Substitutions in a nanobody against an actinomycete SnoaL-like protein

The target is a SnoaL-like domain-containing protein from Actinomycetes.

Target sequence: MSEEIDLPAVLSELLFGDESTEPLETTLDRLITPTFVQRINGAVYDRVAYIPHVREMRQLVVGGGELTVLEQFSAGSTIAGRYLFRMVPAQGPGMTFESHLFARVEAGRIDRLVEVARQTEDGDFLSAS

Starting nanobody, numbered sequentially along the chain: DVQLVESGGGLVQPGGSLRLSCAASGDISGIYGMGWYRQAPGKQRELVATIILGVITNYADSVKGRFTISRDNAKNTVYLQMNSLRPEDTAVYYCNAGKTVSKELTYDYWGQGTLVTVSS

Predicted complex (target, then binder):
């Protein structure tokens, strides 16, 4: 069970990784399949589109980030969970997102993510005083 | 440097619709979120809607269910579809973008605004 994938660790590596230590494409080769698809809030990202999407997400955590597991369970090749992502940009207050997701795992890599995410603290993130 | 140009404002009757656009140009890499604010005469500027990473949206309570924010596939234009407009929606609408330049620098960019008037 734990030998297959540690989803919180994978998600942390995706979001909080640094391309200066490992190119993102190399990181993705280890963590997701060639047929990977993410569906989030109605948007769909295949592997090609996912690369720039991860780069966008990483911009939100240049000041720091934290993942908290609220709930998680597994059944077969599926891991389902609720997570808090605290993301701190270079300046200003942090942003917190709650994500509810289902991950399908194939051969130790994520093949599919289906998720809904919402910001849990309203923001002054675009209107820093 | 980033420039934001709004368009789509105008005069509309109550119950009508308008679609605002905001085009970002220049060095748009590092923009993580965009949004719309509005300012009515004599009032402070208020948040209307935001979109973060193209997928996470937030709305002021006064516009939920009537307004929809979205971003185009090229990631340089955001839209605000405004339906069921009310006289209270009359304001200058400003586009805003947040951009991270380095580990230590984040900038807010603002457009010049587009006027929306809802009047019979």
């Amino acid at each position: 069970m734990s030998e297959e994938i540690d989803l919180p660790a994978v998600l942390s590596e995706l979001l909080f990784g640094d391309e200066s230590t490992e190119p993102l494409e190399t990181t993705l080769d280890r963590l997701i399949t060639p047929t990977f698809v993410q569906r989030i809030n109605g948007a769909v990202y295949d592997r090609v589109a996912y690369i720039p999407h991860v780069r966008e997400m990483r911009q939100l955590v240049v000041g720091g980030g934290e993942l908290t597991v609220l709930e998680q369970f597994s059944a077969g090749s599926t891991i389902a969970g609720r997570y808090l992502f605290r993301m701190v940009p270079a300046q200003g207050p942090g942003m917190t997102f709650e994500s509810h997701l289902f991950a399908r795992v194939e051969a130790g890599r994520i093949d599919r993510l289906v998720e809904v995410a919402r910001q849990t603290e309203d923001g002054d993130f675009l209107s820093a005083s | 440097d980033v420039q934001l140009v709004e368009s789509g404002g105008g005069l509309v009757q109550p119950g009508g619709s308008l679609r605002l656009s905001c085009a970002a140009s220049g060095d748009i890499s590092g923009i993580y979120g965009m949004g719309w604010y509005r300012q009515a005469p004599g009032k402070q500027r208020e948040l209307v809607a935001t979109i973060i990473l193209g997928v996470i949206t937030n709305y002021a309570d006064s516009v939920k269910g009537r307004f929809t924010i979205s971003r185009d596939n090229a990631k340089n234009t955001v839209y605000l579809q405004m339906n069921s407009l009310r006289p209270e929606d009359t304001a200058v609408y400003y586009c805003n973008a947040g951009k991270t330049v380095s580990k230590e620098l984040t900038y807010d960019y603002w457009g010049q605004g587009t006027l929306v008037t809802v009047s019979s």

All structures, and all judgments of whether binding rose, fell or held, were computed rather than measured.

1. The first step was I56T+T106F. Binder I56, in CDR2, lay against the target's strand residues F97, A117 and R118, while T106, in CDR3, rested on the target's loop residue Q91. The double mutant was predicted to bind far less avidly than its parent, the starting design, which was kept. It could not be placed reliably on the target. A smaller, polar threonine may have suited the surface around F97 poorly, or phenylalanine may have crowded Q91; the two effects were not separable.

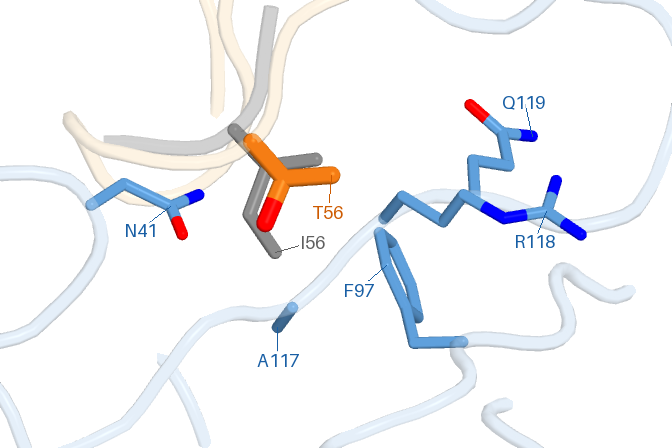
I56T beside target F97, A117 and R118, with the old side chain in gray, the new one in orange and target residues in blue. Each close-up shows one of several predicted models, with close polar atoms joined by dashes; the discussion ignores those that don't recur across predictions.

2. L53G removed a CDR2 side chain that leaned on the target's helical residues E56, M57 and L60. With it, the complex was predicted to be more stable, and the variant became the parent. Glycine only grazed target Y45, H53, E56 and M57, but contacts appeared elsewhere: binder I52 reached target L60, T100 hydrogen-bonded to the backbone of target Q59, and K103 formed a backbone-to-backbone hydrogen bond with target Q91. Losing the leucine may have let the neighboring loops settle closer.

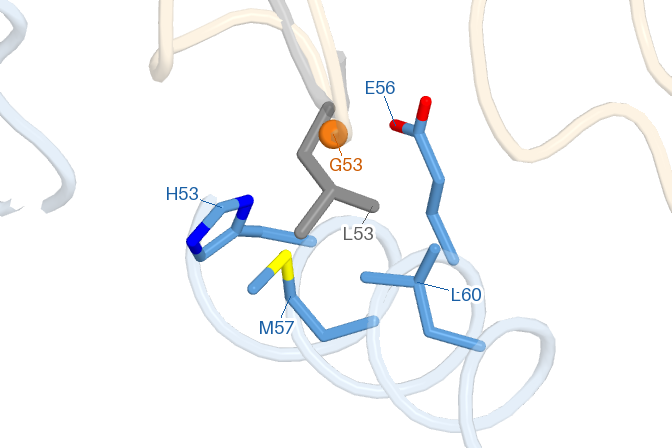
L53G with target H53, E56, M57 and L60.

3. E104L replaced a CDR3 glutamate that just brushed the target's A90 and Q91. The binder bearing it was modelled as engaging the target less tightly, so the parent stayed. Leucine made the same faint contacts, which left the decline unexplained. Possibly a hydrophobic side chain was a poor fit for a position offering so little burial.

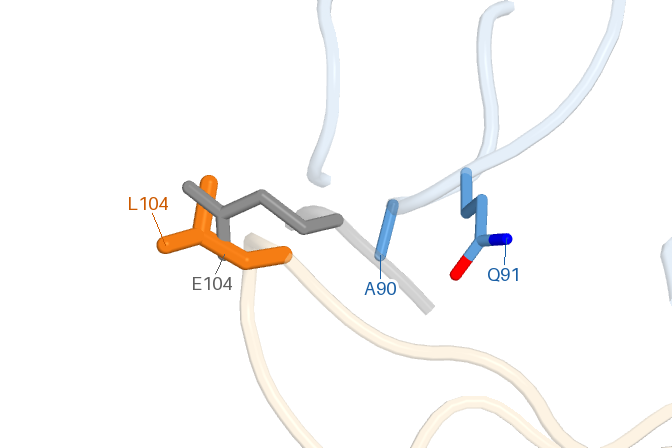
E104L near target A90 and Q91.

4. Y32L exchanged the CDR1 tyrosine that lay across target Q59, L60, P89 and M95. With this substitution, the binder was expected to underperform the parent by a wide margin, and it was dropped. Leucine retained only Q59, and the binder shifted, losing the contacts of I52 with target F97 and I56 with target R118, along with T100's hydrogen bond to target Q59. The broad ring had probably bridged the helix and the nearby loop and strand in a way leucine could not.

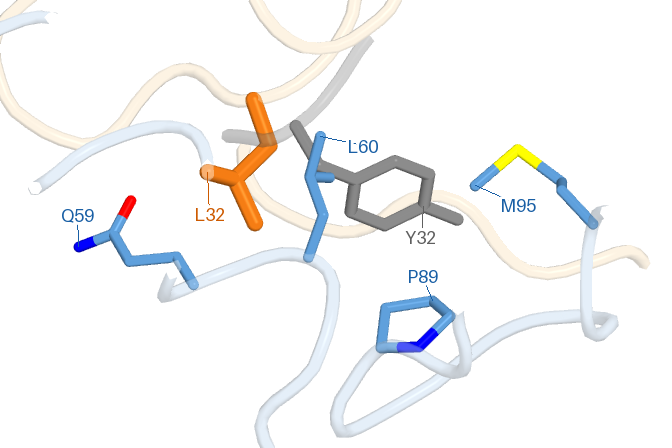
Y32L with target Q59, L60, P89 and M95.

5. The next step combined I31R+I56L. Binder I31, in CDR1, skimmed target E56, and binder I56 sat against target F97, A117, R118 and Q119. Predicted engagement was severely impaired, and the parent was retained. No dependable binding arrangement emerged, so there was no evidence that arginine paired with the target's glutamate. Its bulk, leucine's different branching, or both could have been responsible.

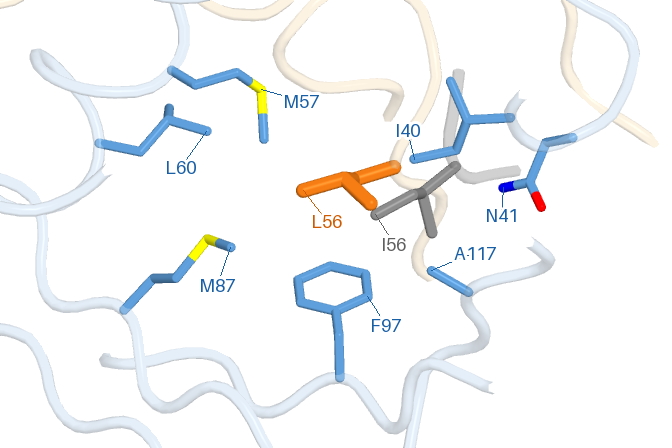
I56L among target residues including I40, N41, F97 and A117.

6. Y32Q put a flexible, polar side chain in place of the ring contacting target Q59, L60, P89 and M95. This mutant was predicted to bind much less avidly than the parent and was set aside. Its position on the target was uncertain. Since neither an aliphatic nor an amide side chain had replaced tyrosine successfully, this largely nonpolar patch appeared to need a large, flat partner.

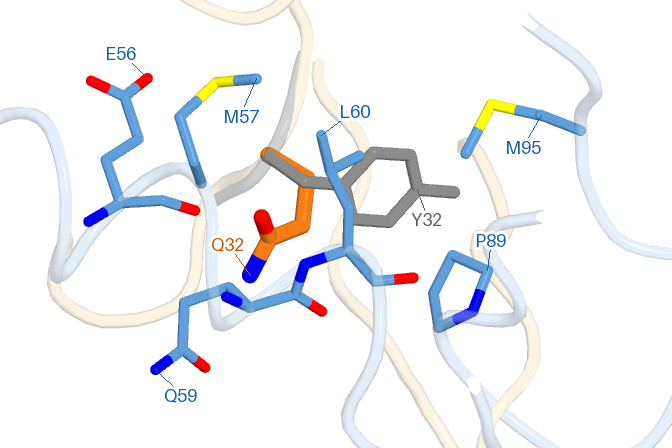
Y32Q laid onto the parent's pose, with target residues including Q59, L60, P89 and M95.

7. I56V, on its own, trimmed one carbon from the binder side chain touching target F97, A117, R118 and Q119. The computed complex was far less stable, and the parent was unchanged. Again the binder could not be docked convincingly. Valine preserves isoleucine's hydrophobicity and beta branching, so the result suggested that the full reach of the side chain mattered against these strands.

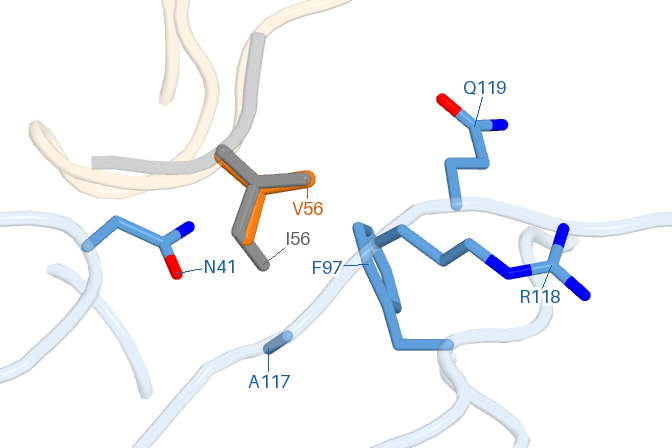
I56V with target N41, F97, A117, R118 and Q119.

8. G98L added a side chain at a CDR3 position that had no consistent contact with the target. The resulting binder was predicted to engage more tightly and became the new parent. Leucine also stayed clear of the target, but the contacts around it changed. T100 now lay against target Q59, and T106 made hydrogen bonds with target Q91, using the backbone of each residue. Meanwhile Y32 left target P89, and K103 lost both target V62 and its bond to target Q91. The benefit was presumably indirect, with leucine restricting or reshaping CDR3.

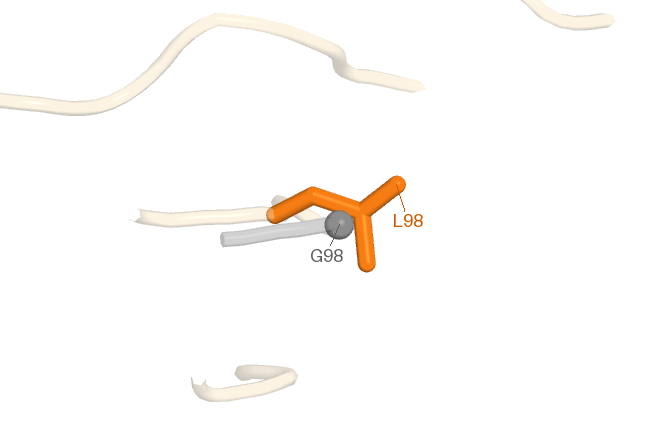
G98L, with no target residue close enough to be drawn.

9. E104D shortened the binder's acidic side chain at the fringe of target A90 and Q91. With it included, the binder was expected to track the parent closely, and it was not adopted. Aspartate touched the same residues just as lightly, suggesting that exact length mattered little here.

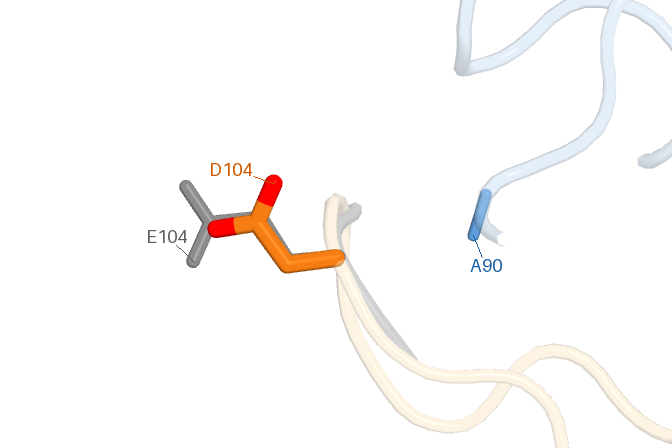
E104D near target A90.

10. G53L restored the original leucine where binder G53 lightly met target Y45, H53, E56 and M57. Engagement was predicted to be impaired, so glycine remained. Leucine regained target E56, M57 and L60, but Y32 lost target Q59, I52 lost target L60, and T106 lost its backbone hydrogen bond to target Q91. As in step 2, leucine's own contacts seemed to come at its neighbors' expense.

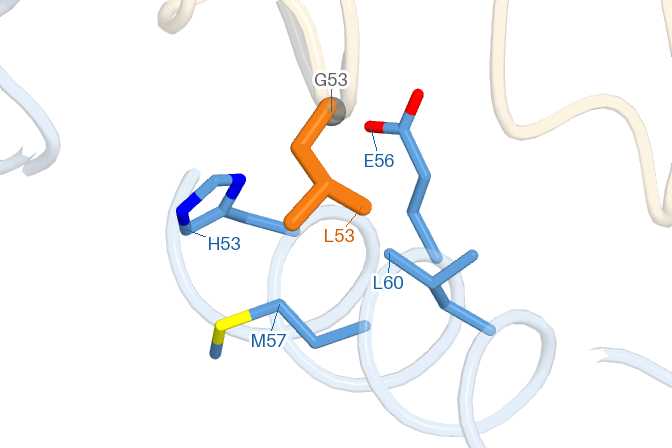
G53L with target H53, E56, M57 and L60.

11. G33A+Y107E altered a CDR1 and a CDR3 position, neither in sustained contact with the target. The double mutant was predicted to bind more avidly than the parent, and both substitutions were carried forward. Neither new residue formed a lasting contact, so the interface did not explain the gain. Alanine might have steadied the backbone next to Y32, or glutamate might have influenced CDR3, but neither was tested alone.

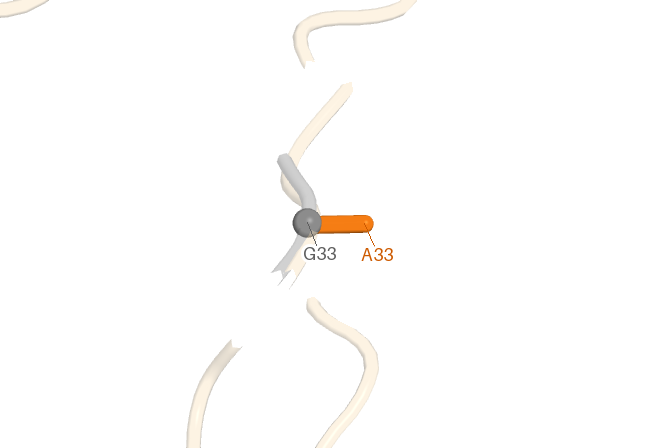
G33A, with no target residue near enough to be shown.

12. I56L+L105N changed the binder isoleucine resting on target F97 and R118, together with a CDR3 leucine that grazed target A90 and Q91. The modelled complex was much less stable, and the pair was discarded. L56 kept F97 but touched A117 instead of R118, while N105 remained peripheral. Binder N58 gained contact with target Q119, and T100 lost its hydrogen bond to the target's Q59 backbone. Altered shape at position 56 was a plausible cause, given step 7, although L105N could have contributed.

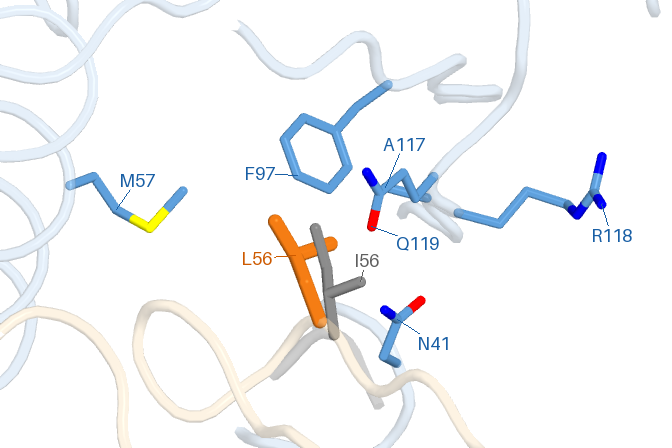
I56L with target residues including F97, A117, R118 and Q119.

13. E104R reversed the charge of the binder residue bordering target A90 and Q91. This binder was predicted to engage about as tightly as the parent, which was kept. Arginine's contacts were equally marginal. With glutamate, aspartate and arginine comparable and leucine weaker, the position seemed to prefer a hydrophilic side chain of either charge.

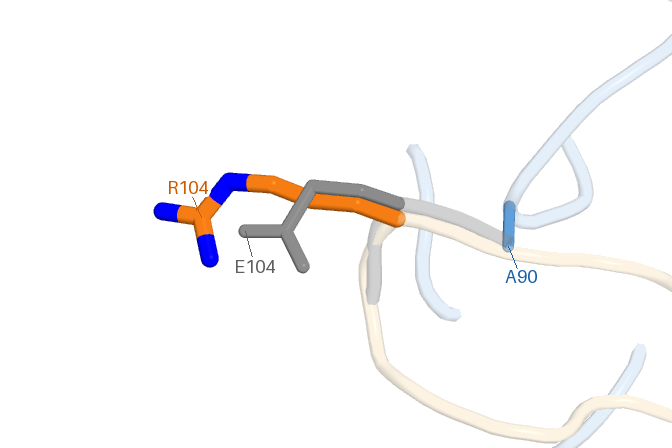
E104R near target A90.

14. G54A added a methyl group in CDR2, where glycine made glancing contact with target Y45 and E56. The variant was expected to perform much like the parent and was not taken forward. Alanine brushed the same residues, so the methyl apparently fitted without burying useful surface.

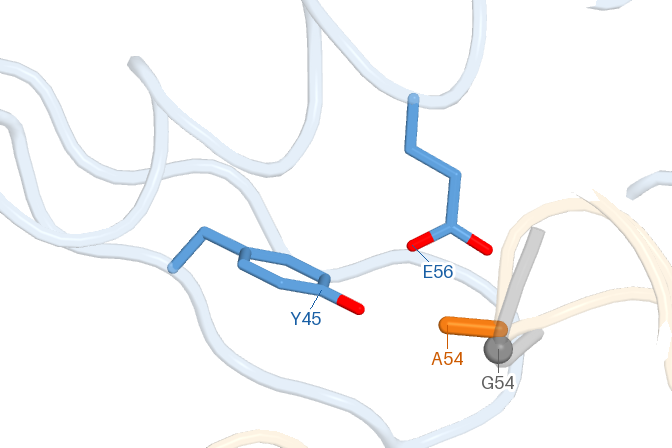
G54A with target Y45 and E56.

15. G53L was tried again, now alongside A33 and E107, at the binder glycine skimming target Y45, H53, E56 and M57. Predicted engagement was roughly preserved, and the parent stood. Leucine once more met target E56, M57 and L60, while Y32 lost target Q59, I52 lost target L60, and V55 lost target H53. This time the trade appeared even, suggesting that glycine's advantage depended on the rest of the binder.

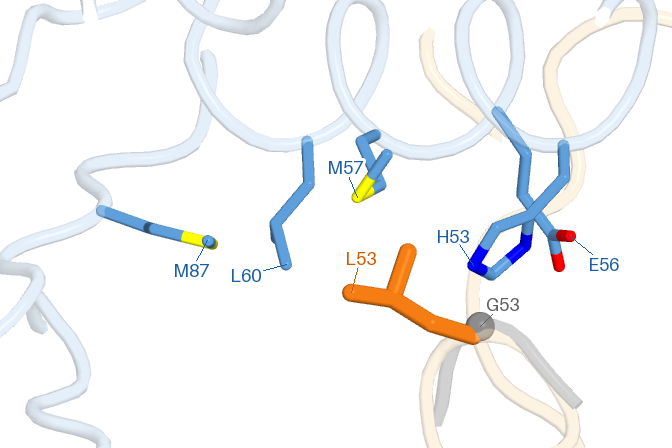
G53L with target H53, E56, M57, L60 and M87.

The best design came from step 11 and carried G33A+L53G+G98L+Y107E. It was predicted to bind far better than the starting nanobody, with a confidently modelled interface.

Final sequence: DVQLVESGGGLVQPGGSLRLSCAASGDISGIYAMGWYRQAPGKQRELVATIIGGVITNYADSVKGRFTISRDNAKNTVYLQMNSLRPEDTAVYYCNALKTVSKELTEDYWGQGTLVTVSS

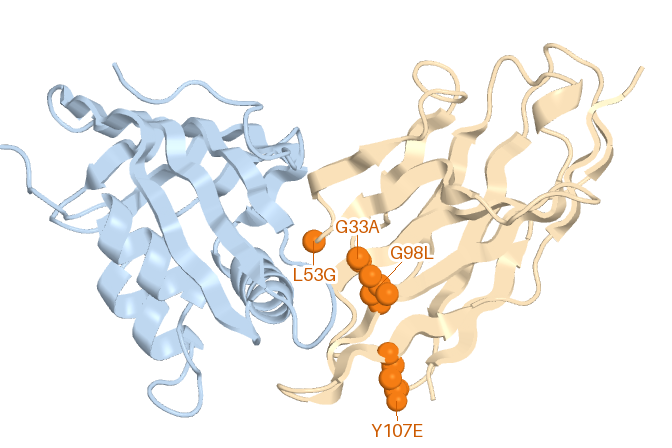
The final complex, with the target in pale blue, the binder in pale orange and side chains that differ from the start as orange spheres.

Against this target, the predictions favored tyrosine at binder position 32, covering target Q59 and L60, and isoleucine at 56, against target F97 and R118. Every variant replacing either fared far worse, even the conservative I56V. Nonpolar I52 and V55 extended the interface, the former over target L60 and F97, the latter over target I40, Y45 and H53, with a backbone hydrogen bond to N41. Polar contacts came from framework R71, in a salt bridge with target E56, and from N58, T100 and T106, hydrogen-bonded to target Q119, the Q59 backbone and Q91, respectively. None of these supporting residues was varied alone.

The predictions also favored glycine at binder position 53, where leucine at best broke even, and, away from the target, leucine at 98 and the A33 and E107 pair. Position 54 accepted glycine or alanine, and 104 accepted either charge. The changes they argued against were replacing Y32 or I56 and putting leucine at the lightly contacting position 104.